Scientist: The target is a DUF4298 domain-containing protein from Oligella: MEQQFKHIKQMEHILNQMNELMETLRTTHAQWAEVQADYDALVSYYGSAQWHADNEAYDRGELPKDLPCGVLSEDAVFNLIAEQQAVAVEFVKLGAEILSK

The starting antibody Fv, numbered sequentially along each chain, is: VH: EVQLQESGPSLVKPSQTLSLTCSVTGDSITKSTWSWIRKFPGNKLEYMGYITYRGNTNYHPSLKSRISITRDTSKNQYYLQLNSVTTEDTATYYCARGMLAYWGQGTSVTVSS VL: DIVLTQSPATLSVTPGDSVSLSCRASQSNRWWFHWYQQKSHESPRLLIKYVTTLLSGIPSRFSGSGSGTDFTLSINSVETEDFGMYFCQQLNLLRATFGGGTKLEIK

Here is the predicted structure of the unmutated complex.
């Protein structure tokens, strides 16, 4: 039993966890940055004249029956906008906490 | 049909904490973003803040040192807490669903000694 | 924040008159713009969403128009149930602001 060196194993495990987390965050951040143009297009569509016309077509039963149209709900894109802003705020808060140590 | 109902005290003393409850029926509070709005004497409306379907909050900058919005998903309720009130916080308080198409009835709160 | 300025503050009319209520934004905003009616002892009632879209159950005498910074609520042939307060509202990144209101009252 490696009792006298147990702390090295524990510290190595923490190091490996942190390295893996940093790689995941770097990759996710790059993906999030890359999607911003598509996000902007979605937000521009939501509530536009076209979005309203598509909603009227939905109400008249004119959309193809198998077309996914969750984007036409009043809340779906609204909730996404709120969630992105909240996640961004939490990243700023955590960043400030880390850098102020 | 989504319905919202505010409840809480109608009178609060200066320097105390105002606590209000919004009870939601017809939908789960975990499915949308929920807001608090107040209407002052003189008909001025102020948007106070919101809580998201995941429980994250955002507050009007003028209030963020004093305001807290929380929820209890098991009761399908969300709450407003406003600390250190003054007579200038006298208003009718409304809860509302995300796009503000659904508002509660409103509850009148007076801050007075 | 975007400031909404409503005019006039009070509009006195006789039933049957047609009227226009103005709302001017301090800057152009492509986000959300709504009109609300509030009568005494009631919560605000959404009349028109997205500048021009009439909500179900709202009489066709109400209409909305505008773009950029200038928005108008029109009522063709005002009826007695139309008297009350009217508010414009904008929503930008989930932060709403409201106009100061126009009181529509009987002459």
């Amino acid at each position: 039993m490696e009792q006298q060196f147990k702390h090295i194993k524990q510290m190595e495990h923490i190091l490996n966890q942190m390295n893996e987390l940093m790689e995941t965050l770097r990759t996710t951040h790059a993906q999030w940055a890359e999607v911003q143009a598509d996000y902007d297009a979605l937000v521009s569509y939501y509530g536009s004249a076209q979005w309203h016309a598509d909603n009227e077509a939905y109400d008249r039963g004119e959309l193809p029956k198998d077309l996914p149209c969750g984007v036409l709900s009043e809340d779906a894109v609204f909730n996404l906008i709120a969630e992105q802003q909240a996640v961004a705020v939490e990243f700023v808060k955590l960043g400030a906490e880390i850098l102020s140590k | 049909e989504v319905q919202l109902q505010e409840s809480g005290p109608s009178l609060v003393k200066p320097s105390q904490t105002l606590s209000l409850t919004c009870s939601v029926t017809g939908d789960s509070i975990t499915k949308s973003t929920w807001s608090w709005i107040r209407k002052f004497p003189g008909n001025k409306l102020e948007y106070m803040g919101y809580i998201t379907y995941r429980g994250n909050t955002n507050y009007h900058p003028s209030l963020k040192s004093r305001i807290s919005i929380t929820r209890d998903t098991s009761k399908n309720q969300y709450y407003l807490q406003l600390n250190s009130v003054t007579t200038e916080d006298t208003a009718t308080y409304y809860c509302a669903r995300g796009m503000l198409a659904y508002w509660g009835q409103g509850t009148s709160v007076t801050v007075s000694s | 924040d975007i400031v909404l300025t409503q005019s006039p503050a009070t509009l006195s009319v006789t039933p049957g008159d047609s009227v226009s209520l103005s709302c001017r934004a301090s800057q152009s905003n492509r986000w959300w713009f709504h009109w609300y009616q509030q009568k005494s002892h009631e919560s605000p009632r959404l009349l028109i969403k997205y500048v021009t879209t009439l909500l179900s159950g709202i009489p066709s005498r109400f209409s909305g128009s505008g773009s950029g910074t200038d928005f108008t609520l029109s009522i063709n042939s005002v009826e007695t149930e139309d008297f009350g307060m009217y508010f414009c509202q904008q929503l930008n990144l989930l932060r709403a602001t409201f106009g100061g209101g126009t009181k529509l009252e009987i002459k």

Colleague: Every structure and binding outcome here is a computed prediction, not a measurement.

Scientist: What happens with heavy-chain p.Thr33Lys/light-chain p.Leu93Tyr?

Colleague: That candidate is predicted to bind worse. Heavy-chain Thr33, in CDR-H1, rests against target Phe78 and hydrogen-bonds to Asn79, while light-chain Leu93 only grazes target Gln85. No reliable pose emerges. Lysine may be too long there, but either substitution could be responsible.

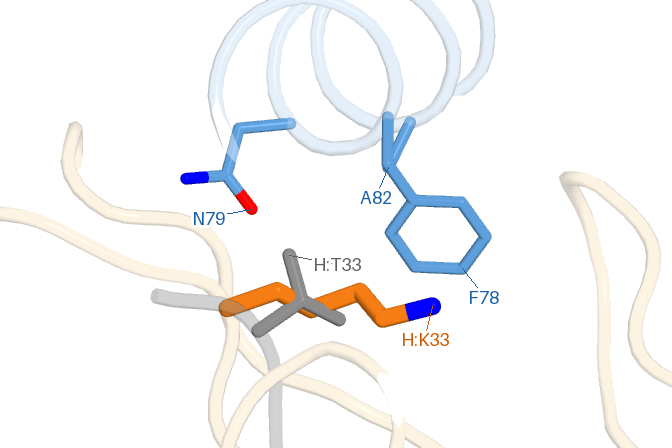
Heavy-chain p.Thr33Lys beside target Phe78, Asn79 and Ala82, with the old side chain gray, the new one orange and target residues blue. Dashes in these pictures mark polar contacts in a single prediction; the text goes by what most predictions agree on, which may be fewer bonds.

Scientist: And heavy-chain p.Ser32Gly/p.Thr33Ile/p.Tyr50Asn/p.Tyr53His?

Colleague: It is predicted to bind more weakly, with an uncertain pose. The substitutions remove side chains that hydrogen-bond to target Asp75 and Asn79, and shrink two CDR-H2 tyrosines, including one lying against target Asn79 and Glu83. Their effects cannot be separated.

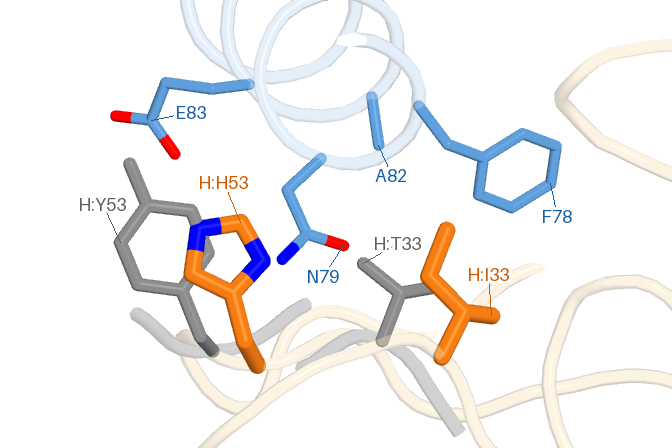
Heavy-chain p.Thr33Ile/p.Tyr53His with target Phe78, Asn79, Ala82 and Glu83.

Scientist: What about heavy-chain p.Ser32Ala/light-chain p.Leu94Met?

Colleague: This is predicted to bind better and becomes the parent sequence. Heavy-chain Ala32 gives up serine's hydrogen bond to target Asp75. In CDR-L3, Met94 keeps leucine's contacts with target Phe78, Ile81 and Ala82 and also reaches Gln85. Flexible methionine may suit this greasy patch, though the credit belongs to the pair.

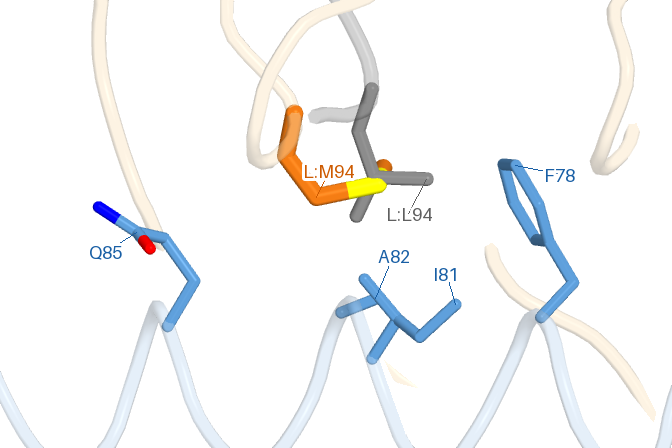
Light-chain p.Leu94Met with target Phe78, Ile81, Ala82 and Gln85.

Scientist: How does heavy-chain p.Thr33Ala/p.Arg97Gly/light-chain p.Tyr50Arg fare?

Colleague: It is predicted to bind far worse, and cannot be placed confidently. It removes heavy-chain Arg97's salt bridge to target Asp75, trims heavy-chain Thr33, and replaces light-chain Tyr50, which hydrogen-bonds to target Tyr46 and lies against Gly47 and His52. Losing several supports together is probably too much.

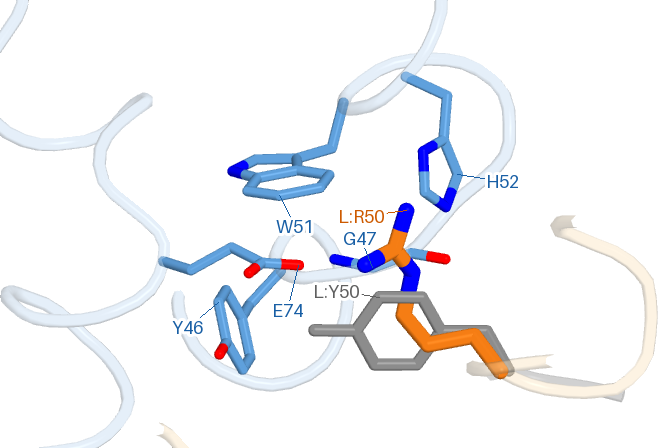
Light-chain p.Tyr50Arg, overlaid on the parent's pose, near target Tyr46, Gly47, Trp51, His52 and Glu74.

Scientist: And heavy-chain p.Tyr50Val/p.Tyr53Arg/p.Asn58Gly?

Colleague: The candidate is predicted to bind much more weakly, without a dependable pose. In the parent's CDR-H2, Tyr50 hydrogen-bonds to the backbone of target Ala82, Tyr53 covers target Asn79, and Asn58 meets target Ala86. Valine and glycine plausibly leave gaps along that helix.

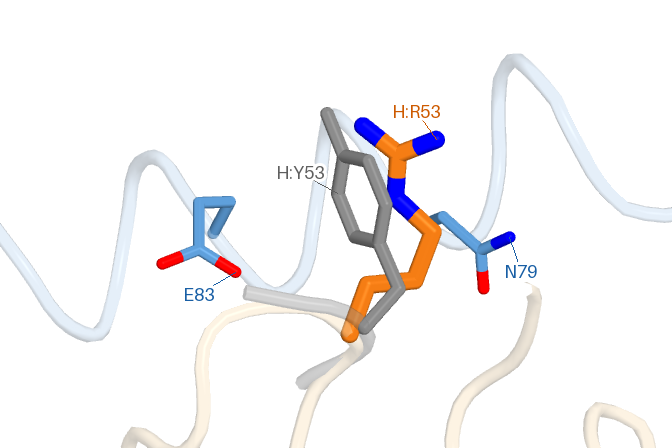
Heavy-chain p.Tyr53Arg with target Asn79 and Glu83.

Scientist: What does heavy-chain p.Thr52Leu/light-chain p.Tyr50Met do?

Colleague: It is predicted to bind far worse. Heavy-chain Thr52 nestles against target Ala82 and hydrogen-bonds to Glu83, while light-chain Tyr50 bonds to target Tyr46. Neither replacement has a hydroxyl, which may explain why no convincing pose appears.

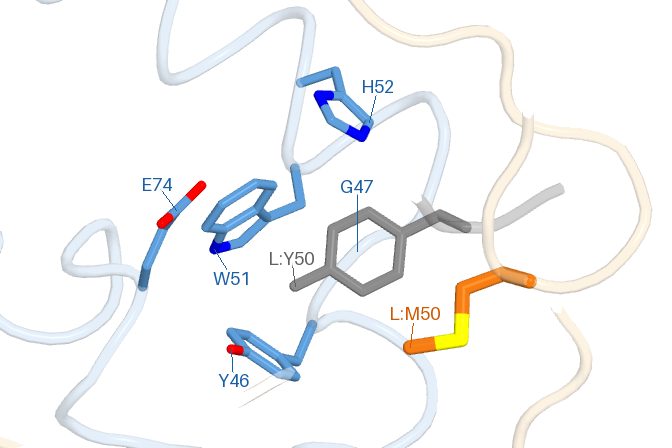
Light-chain p.Tyr50Met with target Tyr46, Gly47, Trp51, His52 and Glu74.

Scientist: How about heavy-chain p.Thr33Val/p.Thr52Tyr/p.Tyr53His?

Colleague: This is predicted to bind much worse, with no trustworthy pose. All three positions face the target helix between Phe78 and Glu83. Valine matches threonine's size, whereas tyrosine at position 52 is far bulkier, so I suspect crowding, though this candidate cannot establish it.

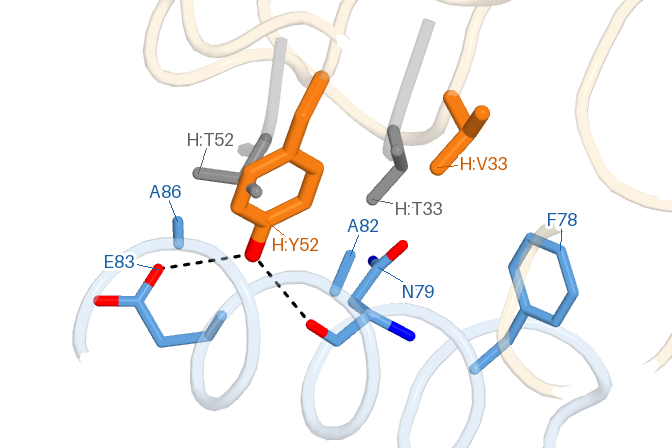
Heavy-chain p.Thr33Val/p.Thr52Tyr with target Phe78, Asn79, Ala82, Glu83 and Ala86.

Scientist: And light-chain p.Trp31Asp/p.Leu93Ser?

Colleague: It is predicted to bind about as well as the parent sequence, which stays. Light-chain position 31, in CDR-L1, has no stable contact before or after, and position 93 merely brushes target Gln85 either way. Neither appears to bear much load.

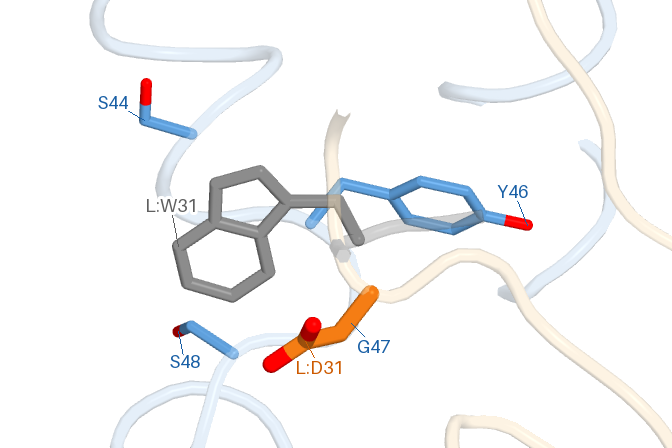
Light-chain p.Trp31Asp near target Ser44, Tyr46, Gly47 and Ser48.

Scientist: What comes of heavy-chain p.Met99Pro/light-chain p.Thr53Val/p.Leu91Phe?

Colleague: The candidate is predicted to bind more tightly, and all three carry forward. Heavy-chain Pro99 keeps methionine's contact with target Phe78 but loses Tyr46. Light-chain Val53 settles against target His52, which threonine hardly reaches, and light-chain Phe91 takes over leucine's contact with target Phe78. A stiffer CDR-H3, aromatic pairing and closer nonpolar contact could each contribute.

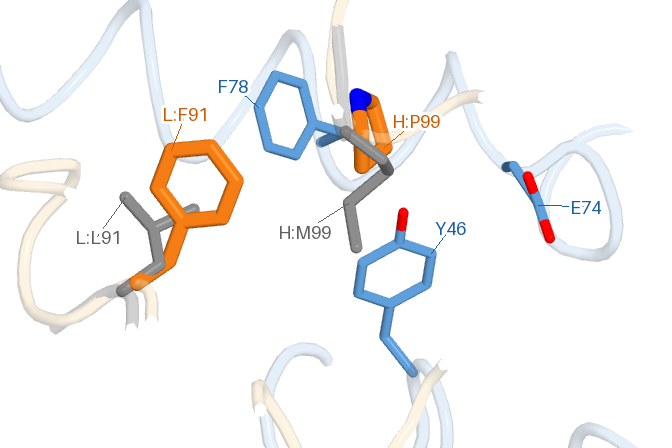
Heavy-chain p.Met99Pro/light-chain p.Leu91Phe with target Tyr46, Glu74 and Phe78.

Scientist: What about heavy-chain p.Thr52Lys alone?

Colleague: It is predicted to bind far more weakly, leaving the pose unresolved. Lysine might seem a good partner for target Glu83, but threonine already hydrogen-bonds there while sitting against Ala82. The site probably lacks room for a long side chain, consistent with the leucine and tyrosine candidates.

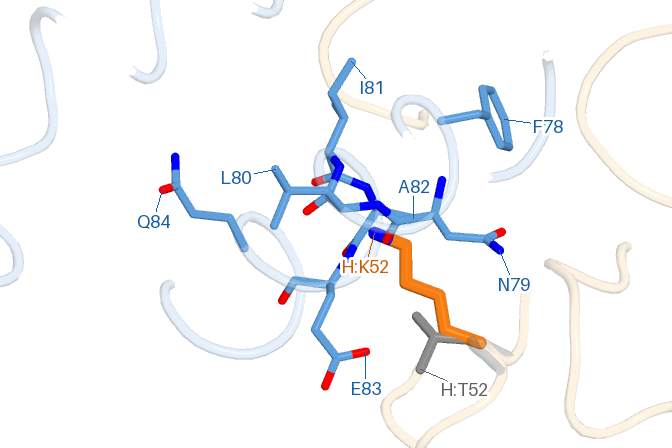
Heavy-chain p.Thr52Lys, overlaid on the parent's pose, beside target Phe78 through Gln84.

Scientist: And heavy-chain p.Thr33Val alone?

Colleague: That is predicted to bind better, giving a new parent sequence. Valine loses the hydrogen bonds to target Asn79 but fits against Phe78, Asn79 and Ala82, and light-chain Tyr50 gains a hydrogen bond to target Glu74. Shape seems to matter more than polarity here. The earlier candidate containing this valine probably suffers from its other substitutions.

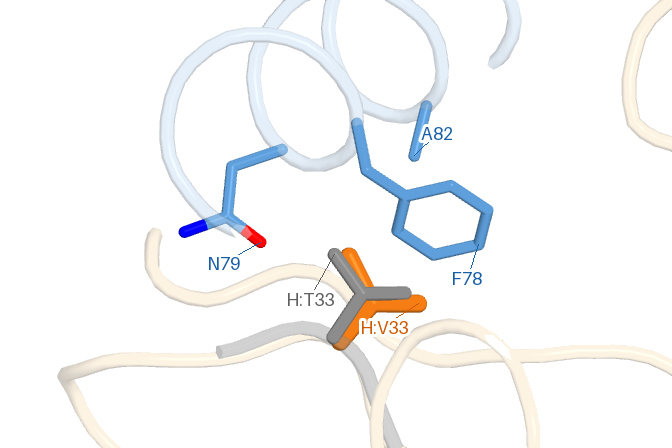
Heavy-chain p.Thr33Val with target Phe78, Asn79 and Ala82.

Scientist: What of heavy-chain p.Arg54Ser/p.Asn56Leu/p.Asn58Val/light-chain p.Trp32Arg?

Colleague: This is predicted to bind more tightly and becomes the parent sequence. Heavy-chain Ser54 hydrogen-bonds to target Glu83, which arginine only leans on. Heavy-chain Leu56 trades asparagine's bond to Glu83 for contacts with target Ala86, Val87 and Glu90, and heavy-chain Val58 touches Gln85 as well as Ala86. Light-chain Arg32 exchanges tryptophan's contacts with target Tyr46 and Phe78 for a hydrogen bond to Val43's backbone. Wider nonpolar coverage of the helix may help, but no substitution is isolated.

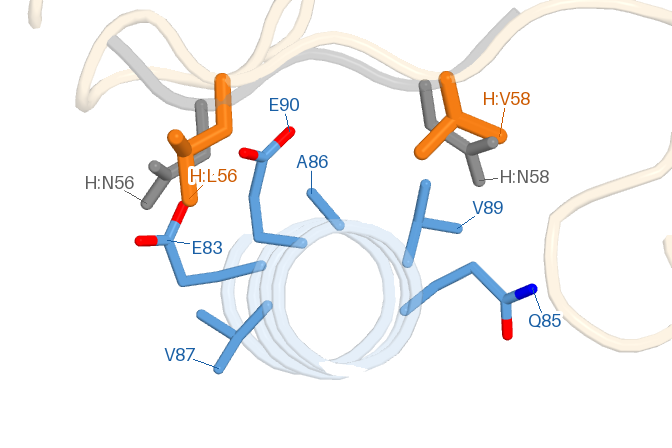
Heavy-chain p.Asn56Leu/p.Asn58Val with target Glu83, Gln85, Ala86, Val87, Val89 and Glu90.

Scientist: How does heavy-chain p.Val58Leu compare?

Colleague: It is predicted to bind about equally, so valine stays. Leucine keeps target Gln85 and swaps Ala86 for Val89, while light-chain Leu93 gains a backbone hydrogen bond to Gln85. It looks like an even trade.

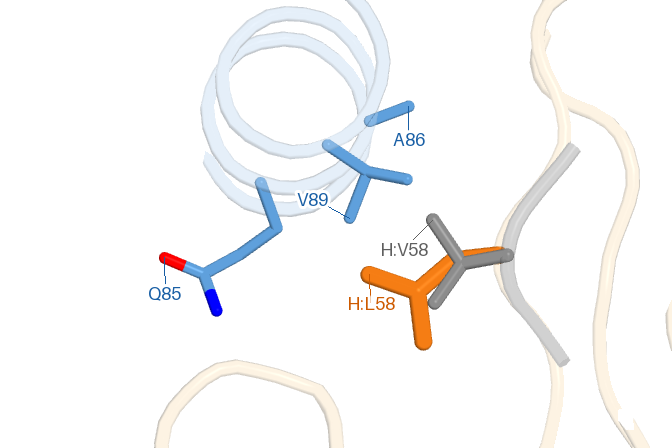
Heavy-chain p.Val58Leu with target Gln85, Ala86 and Val89.

Scientist: And light-chain p.Arg30Gln?

Colleague: Predicted binding is essentially unchanged, and the parent sequence stands. Glutamine loses arginine's hydrogen bond to target Ser44, and light-chain Arg32's bond to target Val43 also disappears. These CDR-L1 bonds apparently add little, perhaps because water can replace them.

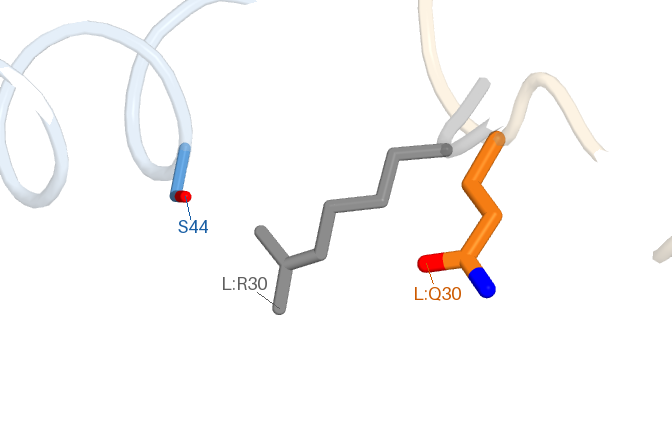
Light-chain p.Arg30Gln with target Ser44.

Scientist: What happens with heavy-chain p.Thr52Arg/p.Gly98Asp?

Colleague: It is predicted to bind far worse, with no settled pose. Arginine puts another long side chain where threonine meets target Ala82 and Glu83. Aspartate adds charge to CDR-H3 where glycine skims target Phe78. Either could hurt.

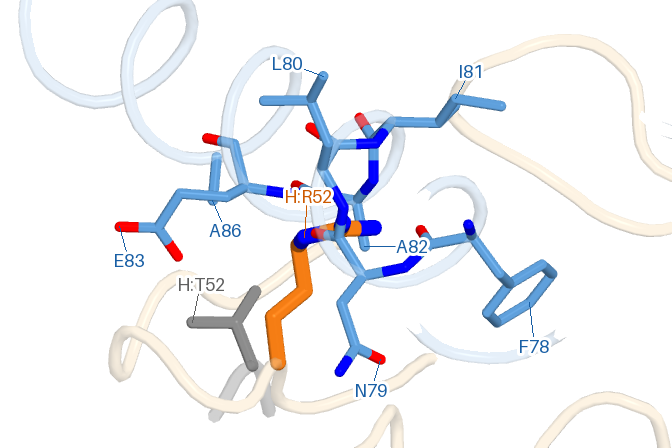
Heavy-chain p.Thr52Arg, overlaid on the parent's pose, beside target Phe78 through Glu83 and Ala86.

Scientist: And light-chain p.Lys49Arg?

Colleague: That is predicted to bind much as the parent does, so lysine stays. Both residues form a salt bridge from this framework position to target Glu74, suggesting either positive side chain serves. Light-chain Met94 gains contact with target Gln85, while light-chain Arg32 loses its bond to target Val43.

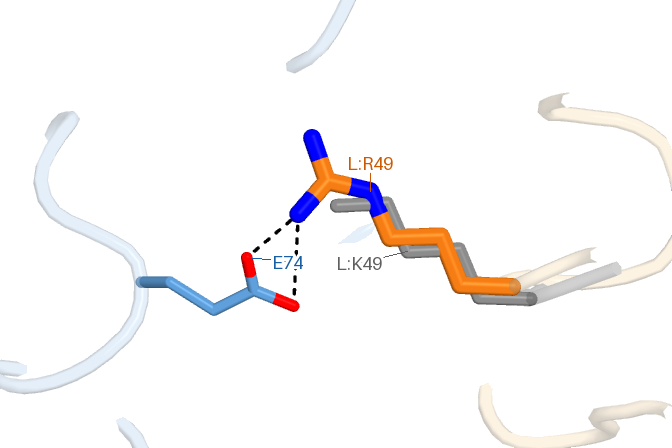
Light-chain p.Lys49Arg with target Glu74.

Scientist: What about heavy-chain p.Lys31Ile/p.Thr52Lys/light-chain p.Arg32Tyr/p.Leu93Val?

Colleague: It is predicted to bind much more weakly, and its pose is unclear. Heavy-chain Lys31 bonds to target Asn79 through its backbone, which isoleucine could preserve, and the light-chain positions contact target Val43 and, faintly, Gln85. Lysine at heavy-chain 52 is very damaging alone, so it could explain the result.

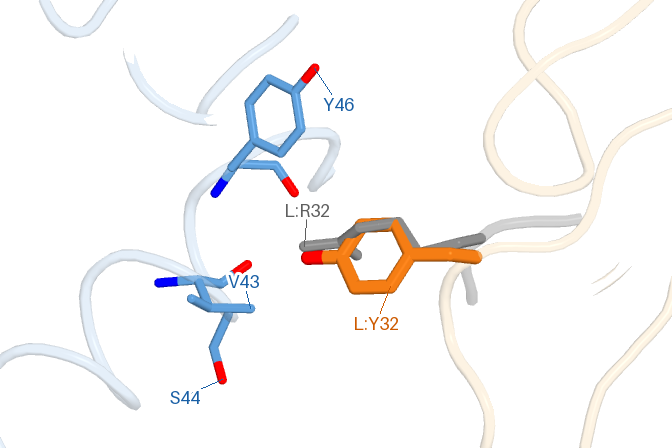
Light-chain p.Arg32Tyr, overlaid on the parent's pose, near target Val43, Ser44 and Tyr46.

Scientist: Which design is best overall?

Colleague: The one carrying heavy-chain p.Ser32Ala/p.Thr33Val/p.Arg54Ser/p.Asn56Leu/p.Asn58Val/p.Met99Pro and light-chain p.Trp32Arg/p.Thr53Val/p.Leu91Phe/p.Leu94Met. It has a confident modeled interface and is predicted to bind far better than the start: VH: EVQLQESGPSLVKPSQTLSLTCSVTGDSITKAVWSWIRKFPGNKLEYMGYITYSGLTVYHPSLKSRISITRDTSKNQYYLQLNSVTTEDTATYYCARGPLAYWGQGTSVTVSS VL: DIVLTQSPATLSVTPGDSVSLSCRASQSNRWRFHWYQQKSHESPRLLIKYVTVLLSGIPSRFSGSGSGTDFTLSINSVETEDFGMYFCQQFNLMRATFGGGTKLEIK

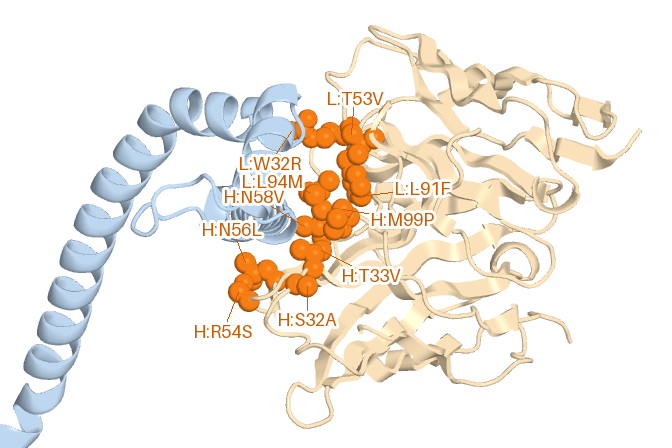
The final complex, with the target pale blue, the binder pale orange and side chains that differ from the start as orange spheres.

Scientist: So what does this target want from a binder?

Colleague: The predictions favor nonpolar side chains around target Phe78, Ile81 and Ala82, supplied by heavy-chain Val33 and Pro99 and light-chain Phe91 and Met94. Heavy-chain Leu56 and Val58 extend that coverage toward target Ala86 and Val87.

The favored design meets target Glu83 with small hydroxyl side chains at heavy-chain 52 and 54, and target Asp75 and Glu74 with positive charges at heavy-chain 97 and light-chain 49. It retains tyrosines at heavy-chain 50 and 53 and light-chain 50, although these are only ever replaced alongside other substitutions.

Light-chain 30, 31 and 93 appear tolerant. The predictions argue against stripping several central contacts at once and, most consistently, against anything larger than threonine at heavy-chain 52, even when its charge complements the target.